Interviewer: The target is a GntR family regulatory protein from Kibdelosporangium aridum: MVLPRALYERVADDLAARITFGDIPPGTWLPGERDLAREYAVSPQTVHKAVGLLFEWRLVRTVRTKGALVLSLHE

The starting nanobody, numbered sequentially, is: QVQLVESGGGLVQAGGSLRLSCAASGYTDDIFLMGWFRQAPGKEREGVAAMLLSPGLILYADSVKGRFTISRDKGKNTVYLQMDSLKPEDTATYYCAALELVTGDGRRLHWGQGTQVTVSS

Folding the sequences together gives this model.
């Protein structure tokens, strides 16, 4: 059963699919949180929470002062 | 050592269905993602469906949403891909993939040998 998902969870789900299937290339940085907020038409705080889920799901590694680095299925 | 064995491929008419299975064996405790990729001749390998085994998040490529369903056994050793409403464009070799967490932030990607799916008009 799938419960209704919060906005930040829906953003995370979409980013997770883009990462997992290669639309955001492995070994590259995610777009900045301001840019993602604009892309998804959500607040920067919503994006920040979404990126937190991507880290918990082991799809990105966060690097202080640089952002989130995309990991890939090819590594 | 992780090994992946796919099965269930074959030849089917457009509009038909197939069910793929992928059995994982060996040391599977650190597998955190299992999924399916496909590759048609002359094309790049592309993602189809994947599952993050904890928390059970399921991801689909846009081209298969509503037609394909990924699932797993409770034991986490086998994942399935139910493919319905098949189109000739779905013709490809389908590969099971598993992503293993290794020490540090390392990730190791495991592939099966592939199973052929051919959808005729």
């Amino acid at each position: 059963m799938v419960l209704p998902r919060a906005l930040y969870e829906r953003v995370a789900d979409d980013l997770a699919a883009r990462i997992t299937f290669g639309d955001i290339p492995p070994g590259t940085w995610l777009p900045g949180e301001r840019d993602l907020a604009r892309e998804y038409a959500v607040s920067p705080q919503t994006v920040h929470k979404a990126v937190g889920l991507l880290f918990e799901w082991r799809l990105v590694r966060t690097v202080r002062t640089k952002g989130a680095l995309v990991l890939s299925l090819h590594e | 050592q992780v090994q992946l064995v796919e099965s269930g491929g074959g030849l089917v008419q457009a509009g038909g269905s197939l069910r793929l299975s992928c059995a994982a064996s060996g040391y599977t405790d650190d597998i955190f993602l299992m999924g399916w990729f496909r590759q048609a001749p002359g094309k790049e390998r592309e993602g189809v469906a994947a599952m993050l085994l904890s928390p059970g998040l399921i991801l689909y490529a846009d081209s298969v949403k509503g037609r394909f369903t990924i699932s797993r056994d409770k034991g986490k050793n086998t994942v399935y891909l139910q493919m319905d409403s098949l189109k000739p464009e779905d013709t490809a070799t389908y590969y099971c993939a598993a992503l293993e967490l290794v020490t540090g932030d390392g990730r190791r990607l495991h592939w099966g040998q592939g199973t052929q799916v051919t959808v005729s008009s």

Where do they meet?

Designer: The binder's CDR2 covers target helix residues Ala16, Ala17, Thr20, Phe21 and Trp57. CDR1 touches target Arg58, and CDR3 reaches Arg58, Arg61, Leu71 and Leu73. All structures and outcomes here come from computation, not measurement.

Interviewer: Does the CDR3 mutant R108G retain less affinity than the start?

Designer: Yes, far less is predicted, with no reliable pose. Binder Arg108 has no steady target contact, so contacts don't explain this. Glycine may make the loop too flexible.

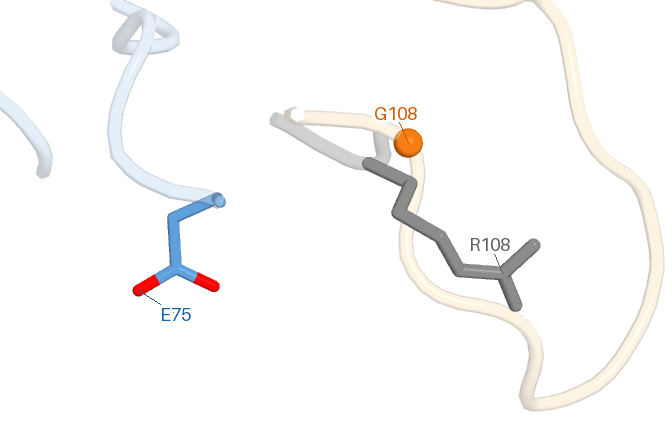
R108G overlaid on the earlier pose near target Glu75, with the old side chain gray, the new orange and target residues blue. Only one of the repeated predictions is pictured each time, with dashes for its possible hydrogen bonds; the text counts only contacts that most of the models share.

Interviewer: Could P55V in CDR2 cost some grip?

Designer: No, the modelled grip stays about the same. Both small nonpolar side chains rest against target Trp57. The start remains the running best.

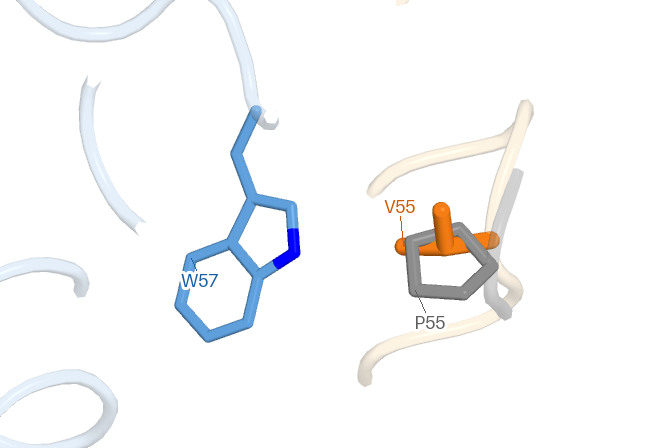
P55V beside target Trp57.

Interviewer: Is R107Q in CDR3 tolerated?

Designer: Yes, and predicted affinity improves greatly, making it the running best. Arginine lay against target Arg58 and Leu71. Glutamine hydrogen-bonds to Leu71's backbone, packs against Leu71 and Leu73, and pairs its own backbone with Ser72 and His74. Binder Leu52 also gains target Leu59. Removing a positive charge near Arg58 may let the loop settle.

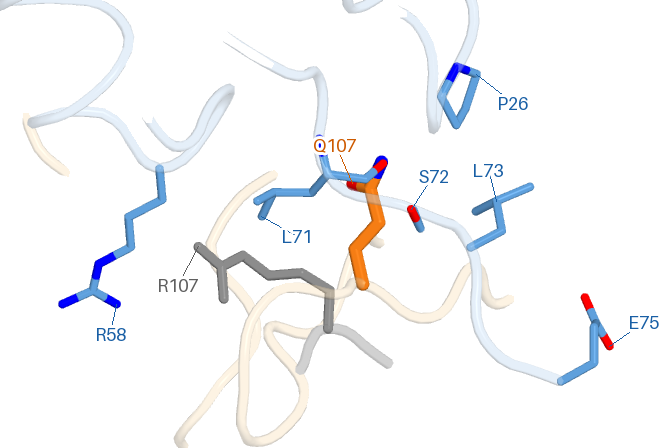
R107Q with target Arg58, Leu71, Ser72 and Leu73.

Interviewer: With T103S, G104D and G106T in CDR3, would binding suffer?

Designer: No, predicted binding improves, and all three carry forward. Position 103 stays without steady contact, Asp104 newly grazes target Arg61 and Leu71, and Thr106 settles against Ser72, which glycine only brushed. Binder Asp105 gains a backbone bond to target Ser72 and binder Arg108 a hydrogen bond to His74, though Gln107 loses its Leu73 contact. Replacing glycines may steady the loop, but no replacement is isolated.

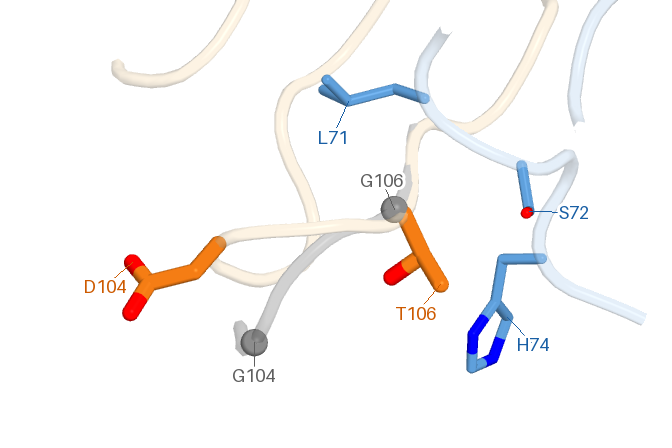
G106T and G104D near target Leu71, Ser72 and His74.

Interviewer: Assess whether F32M, L59D and V102D damage binding.

Designer: They do; predicted binding suffers badly, leaving no dependable pose. Binder Phe32 touched target Arg58, Val102 touched His74, and Leu59 covered Ala16, Ala17, Thr20 and Phe21. Burying aspartate on that largely nonpolar patch is a plausible cause.

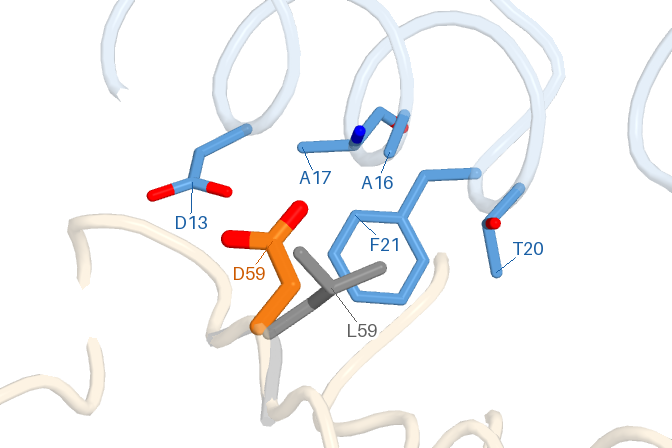
L59D overlaid on the earlier pose by target Ala16, Ala17, Thr20 and Phe21.

Interviewer: Does the A50V, L59I, T106H mutant retain less affinity than the running best?

Designer: Yes, much less is predicted, and the pose is uncertain. Binder Ala50 and Leu59 both met target Phe21, while Thr106 met Ser72. Valine and isoleucine keep the hydrophobicity but branch near the backbone, so shape may matter, though histidine could also be responsible.

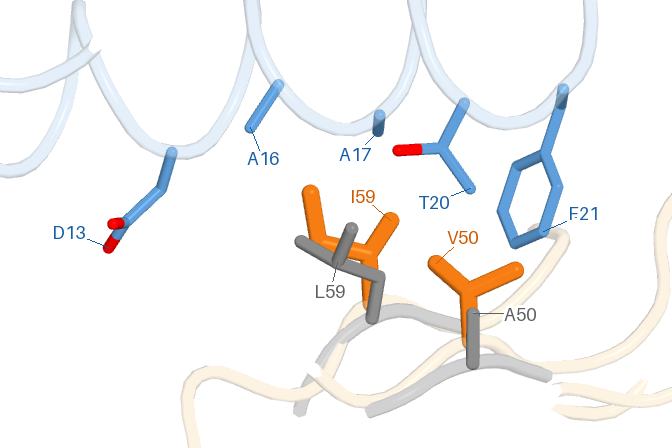
L59I and A50V overlaid on the earlier pose near target Thr20 and Phe21.

Interviewer: Could L33I in CDR1, with D105S, cost some grip?

Designer: No, the modelled grip tightens, giving a new running best. Ile33 only brushes target Thr20, where leucine packed, and target Leu59. Ser105 gives up aspartate's salt bridge to Arg61 but keeps the backbone bond to Ser72. Contacts don't explain the gain, but that salt bridge appears dispensable.

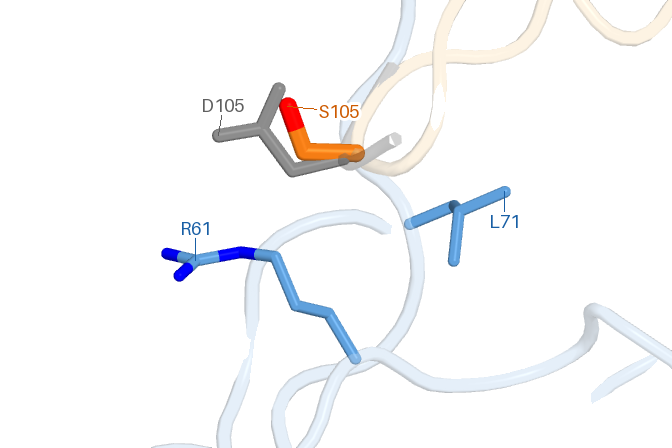
D105S near target Arg61 and Leu71.

Interviewer: Is T106F tolerated?

Designer: Yes, with predicted affinity about unchanged. Threonine now lies against target His74, and phenylalanine touches both Ser72 and His74. The ring fits without evident benefit, so threonine stays.

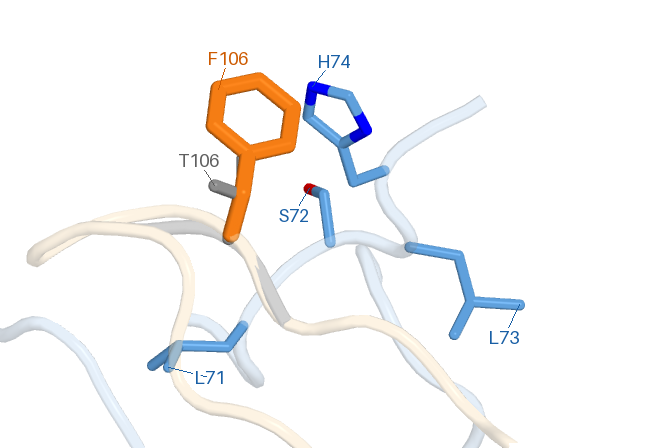
T106F beside target Ser72 and His74.

Interviewer: If L52M were made in CDR2, would binding suffer?

Designer: Yes, predicted binding weakens. Methionine keeps leucine's contact with target Trp57 and adds target Leu59, so lost contacts aren't the explanation. Its flexible chain may cost more to hold still.

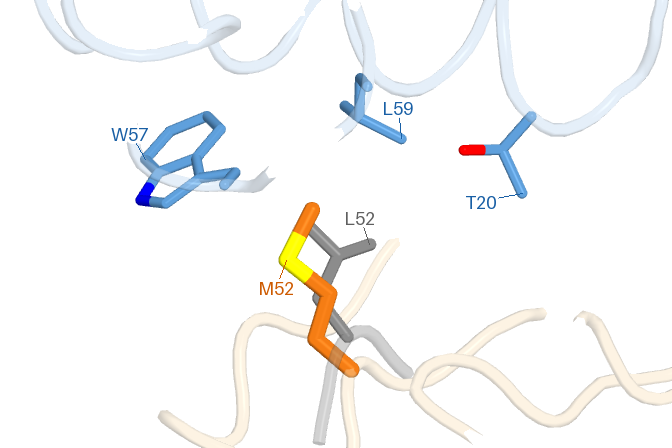
L52M near target Thr20, Trp57 and Leu59.

Interviewer: Assess whether A50Y and S105F damage binding.

Designer: They do, severely in the prediction, and no convincing pose emerges. Binder Ala50 sat against target Phe21, and Ser105 paired its backbone with Ser72. Either new ring could crowd its site.

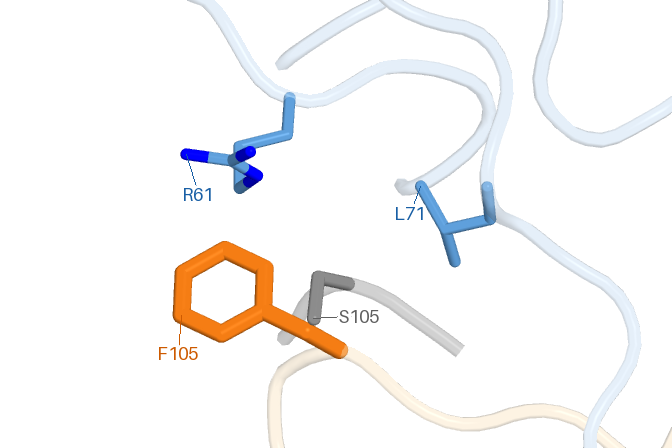
S105F overlaid on the earlier pose near target Arg61 and Leu71.

Interviewer: Does the I33P, D104G, S105I mutant retain less affinity?

Designer: Yes, far less is predicted, without a trustworthy pose. Binder Ile33 and Asp104 made only light contacts, and Ser105 bonded to target Ser72. Proline, glycine and isoleucine each change backbone preferences, so distorted loops are plausible.

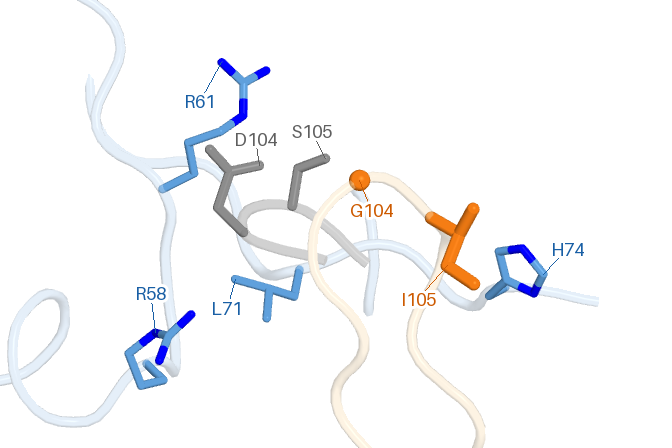
S105I and D104G overlaid on the earlier pose near target Arg58, Arg61 and Leu71.

Interviewer: Could F32L with R108T cost some grip?

Designer: Yes, the modelled grip loosens sharply. Leu32 still meets target Arg58, as phenylalanine did. Thr108 only grazes His74, losing arginine's hydrogen bond and packing, and binder Gln107 loses its bond to target Leu71. Together with R108G, this suggests Arg108 supports the loop, though F32L may contribute.

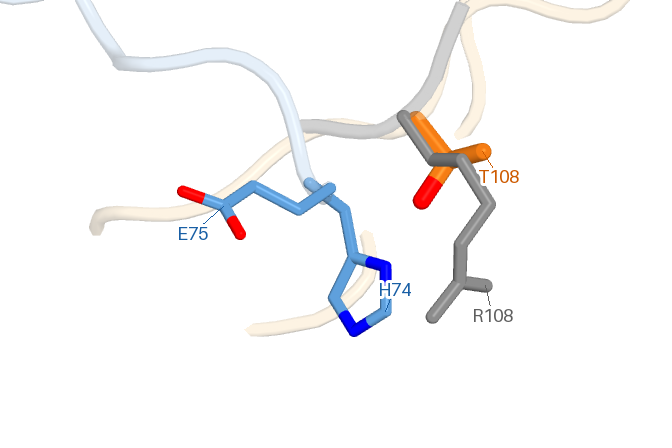
R108T near target His74 and Glu75.

Interviewer: Are F32Y, I58K, L99F and V102L tolerated?

Designer: Yes, and predicted affinity improves, so this becomes the running best. Tyr32 keeps the ring against target Arg58 and adds a hydrogen bond to its backbone, presumably through the hydroxyl. Phe99 reaches Thr20, where leucine by now had no steady contact. Leu102 keeps valine's His74 contact, and position 58 still makes no steady one. Binder Leu109 gains target Leu73, while Thr106 loses His74. The credit belongs to the set.

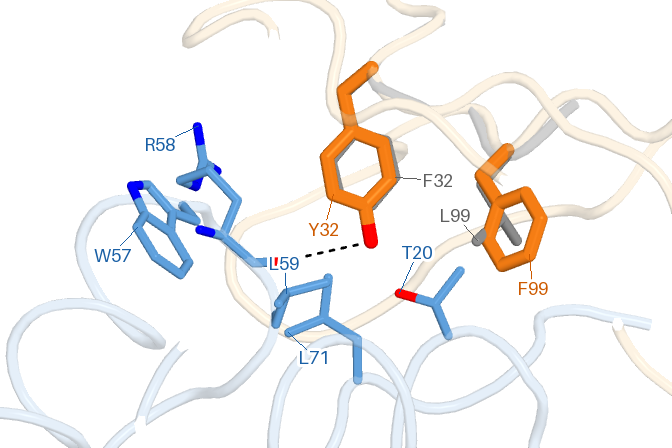
F32Y and L99F near target Thr20, Trp57 and Arg58.

Interviewer: With Q107L, would binding suffer?

Designer: No, it is predicted to hold steady, and glutamine stays. Leucine loses the hydrogen bond to target Leu71 but keeps the Leu71 and Leu73 packing and the backbone bonds to Ser72 and His74. Binder Ile33 slips off target Thr20. Glutamine's earlier gain therefore probably owes more to fit and backbone pairing than to its amide.

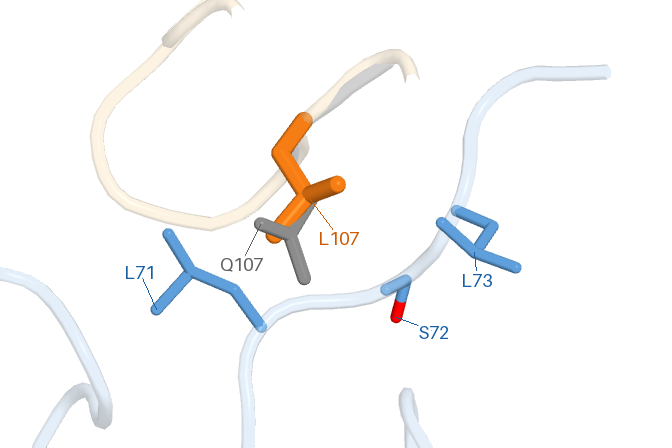
Q107L with target Leu71, Ser72 and Leu73.

Interviewer: Assess whether Y32R and L101S damage binding.

Designer: They do; predicted binding suffers greatly. Both old side chains lay against target Arg58. Arg32 instead meets Trp57 and approaches the like-charged Arg5, while Ser101 only skims Trp57. Binder Leu59 loses target Thr20, and Gln107 its Leu71 bond. Repulsion and lost packing may both contribute.

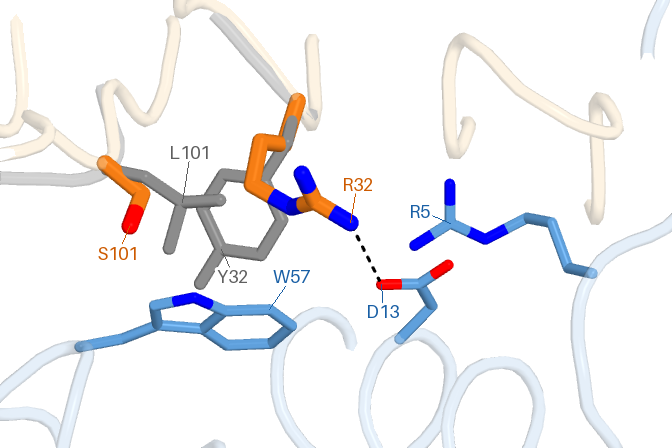
Y32R and L101S near target Arg5, Asp13 and Trp57, with the old binder overlaid on the new pose.

Interviewer: Does the L59N, D104N, L109F mutant retain less affinity?

Designer: Yes, far less is predicted, with no settled pose. Binder Leu59 covered the helix patch, Asp104 by now formed a salt bridge with target Arg58, and Leu109 touched Leu73. A polar residue on the patch, the lost charge or the bulkier ring could each hurt.

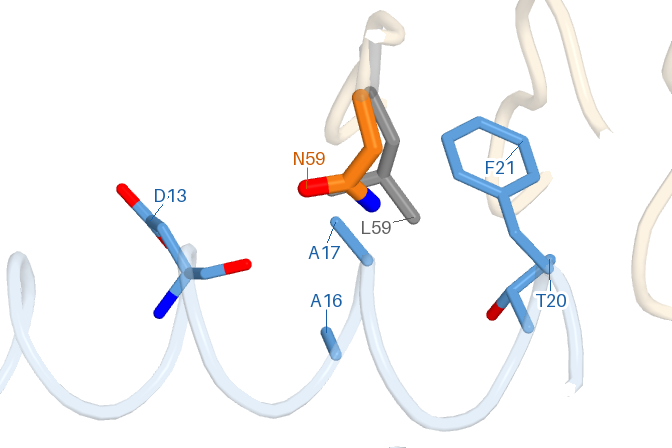
L59N overlaid on the earlier pose by target Ala16, Ala17, Thr20 and Phe21.

Interviewer: Could Y32M with L109D cost some grip?

Designer: Yes, the modelled grip loosens. Met32 loses tyrosine's hydrogen bond and only brushes target Arg58 and Leu71. Asp109 hardly meets Leu73, a nonpolar partner better suited to leucine. Binder Thr106 gains contacts with target Ser72 and His74, but Phe99 loses Thr20 and Ser105 its Ser72 bond.

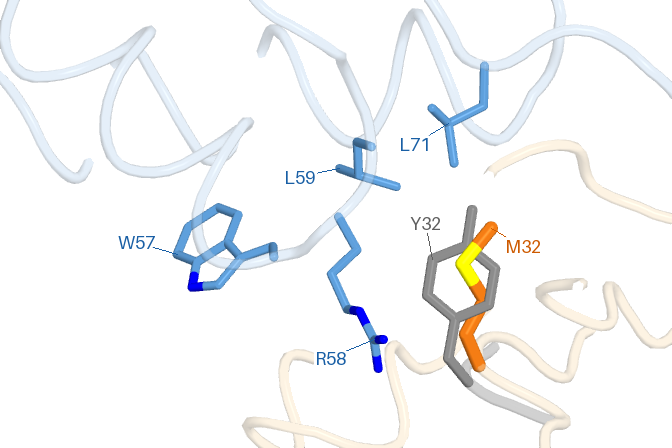
Y32M near target Arg58 and Leu71.

Interviewer: Which design is best overall?

Designer: The one carrying F32Y, L33I, I58K, L99F, V102L, T103S, G104D, D105S, G106T and R107Q. It is predicted to bind far better than the start, with a confidently modelled interface: QVQLVESGGGLVQAGGSLRLSCAASGYTDDIYIMGWFRQAPGKEREGVAAMLLSPGLKLYADSVKGRFTISRDKGKNTVYLQMDSLKPEDTATYYCAAFELLSDSTQRLHWGQGTQVTVSS

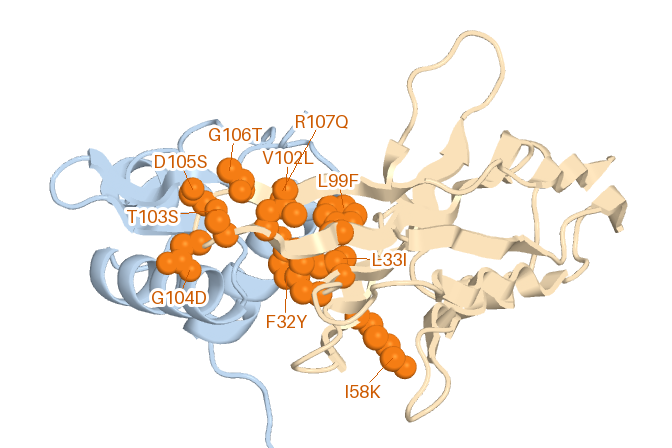
The final complex, with target pale blue, binder pale orange and side chains differing from the start as orange spheres.

Interviewer: What does this target want from a binder?

Designer: The predictions favor nonpolar cover for its helices: binder Leu59 across Ala16, Ala17, Thr20 and Phe21, small Ala50 and framework Phe37 against Phe21, Ile33 and Phe99 on Thr20, and Leu52 and Leu57 on Trp57. Around target Arg58, they favor binder Tyr32, Leu101 and acidic Asp104.

Along target Leu71 to His74, they favor backbone pairing from binder Ser105 and an uncharged glutamine or leucine at 107, supported by Leu102, Arg108 and Leu109. Binder positions 55 and 106 allow some variation.

They disfavor arginine at binder 107, glycine at 108 and methionine at 52. From combined replacements, and so less certainly, they also warn against replacing binder Leu59, enlarging 50, placing bulky hydrophobic residues at 105, or losing the aromatic ring at 32.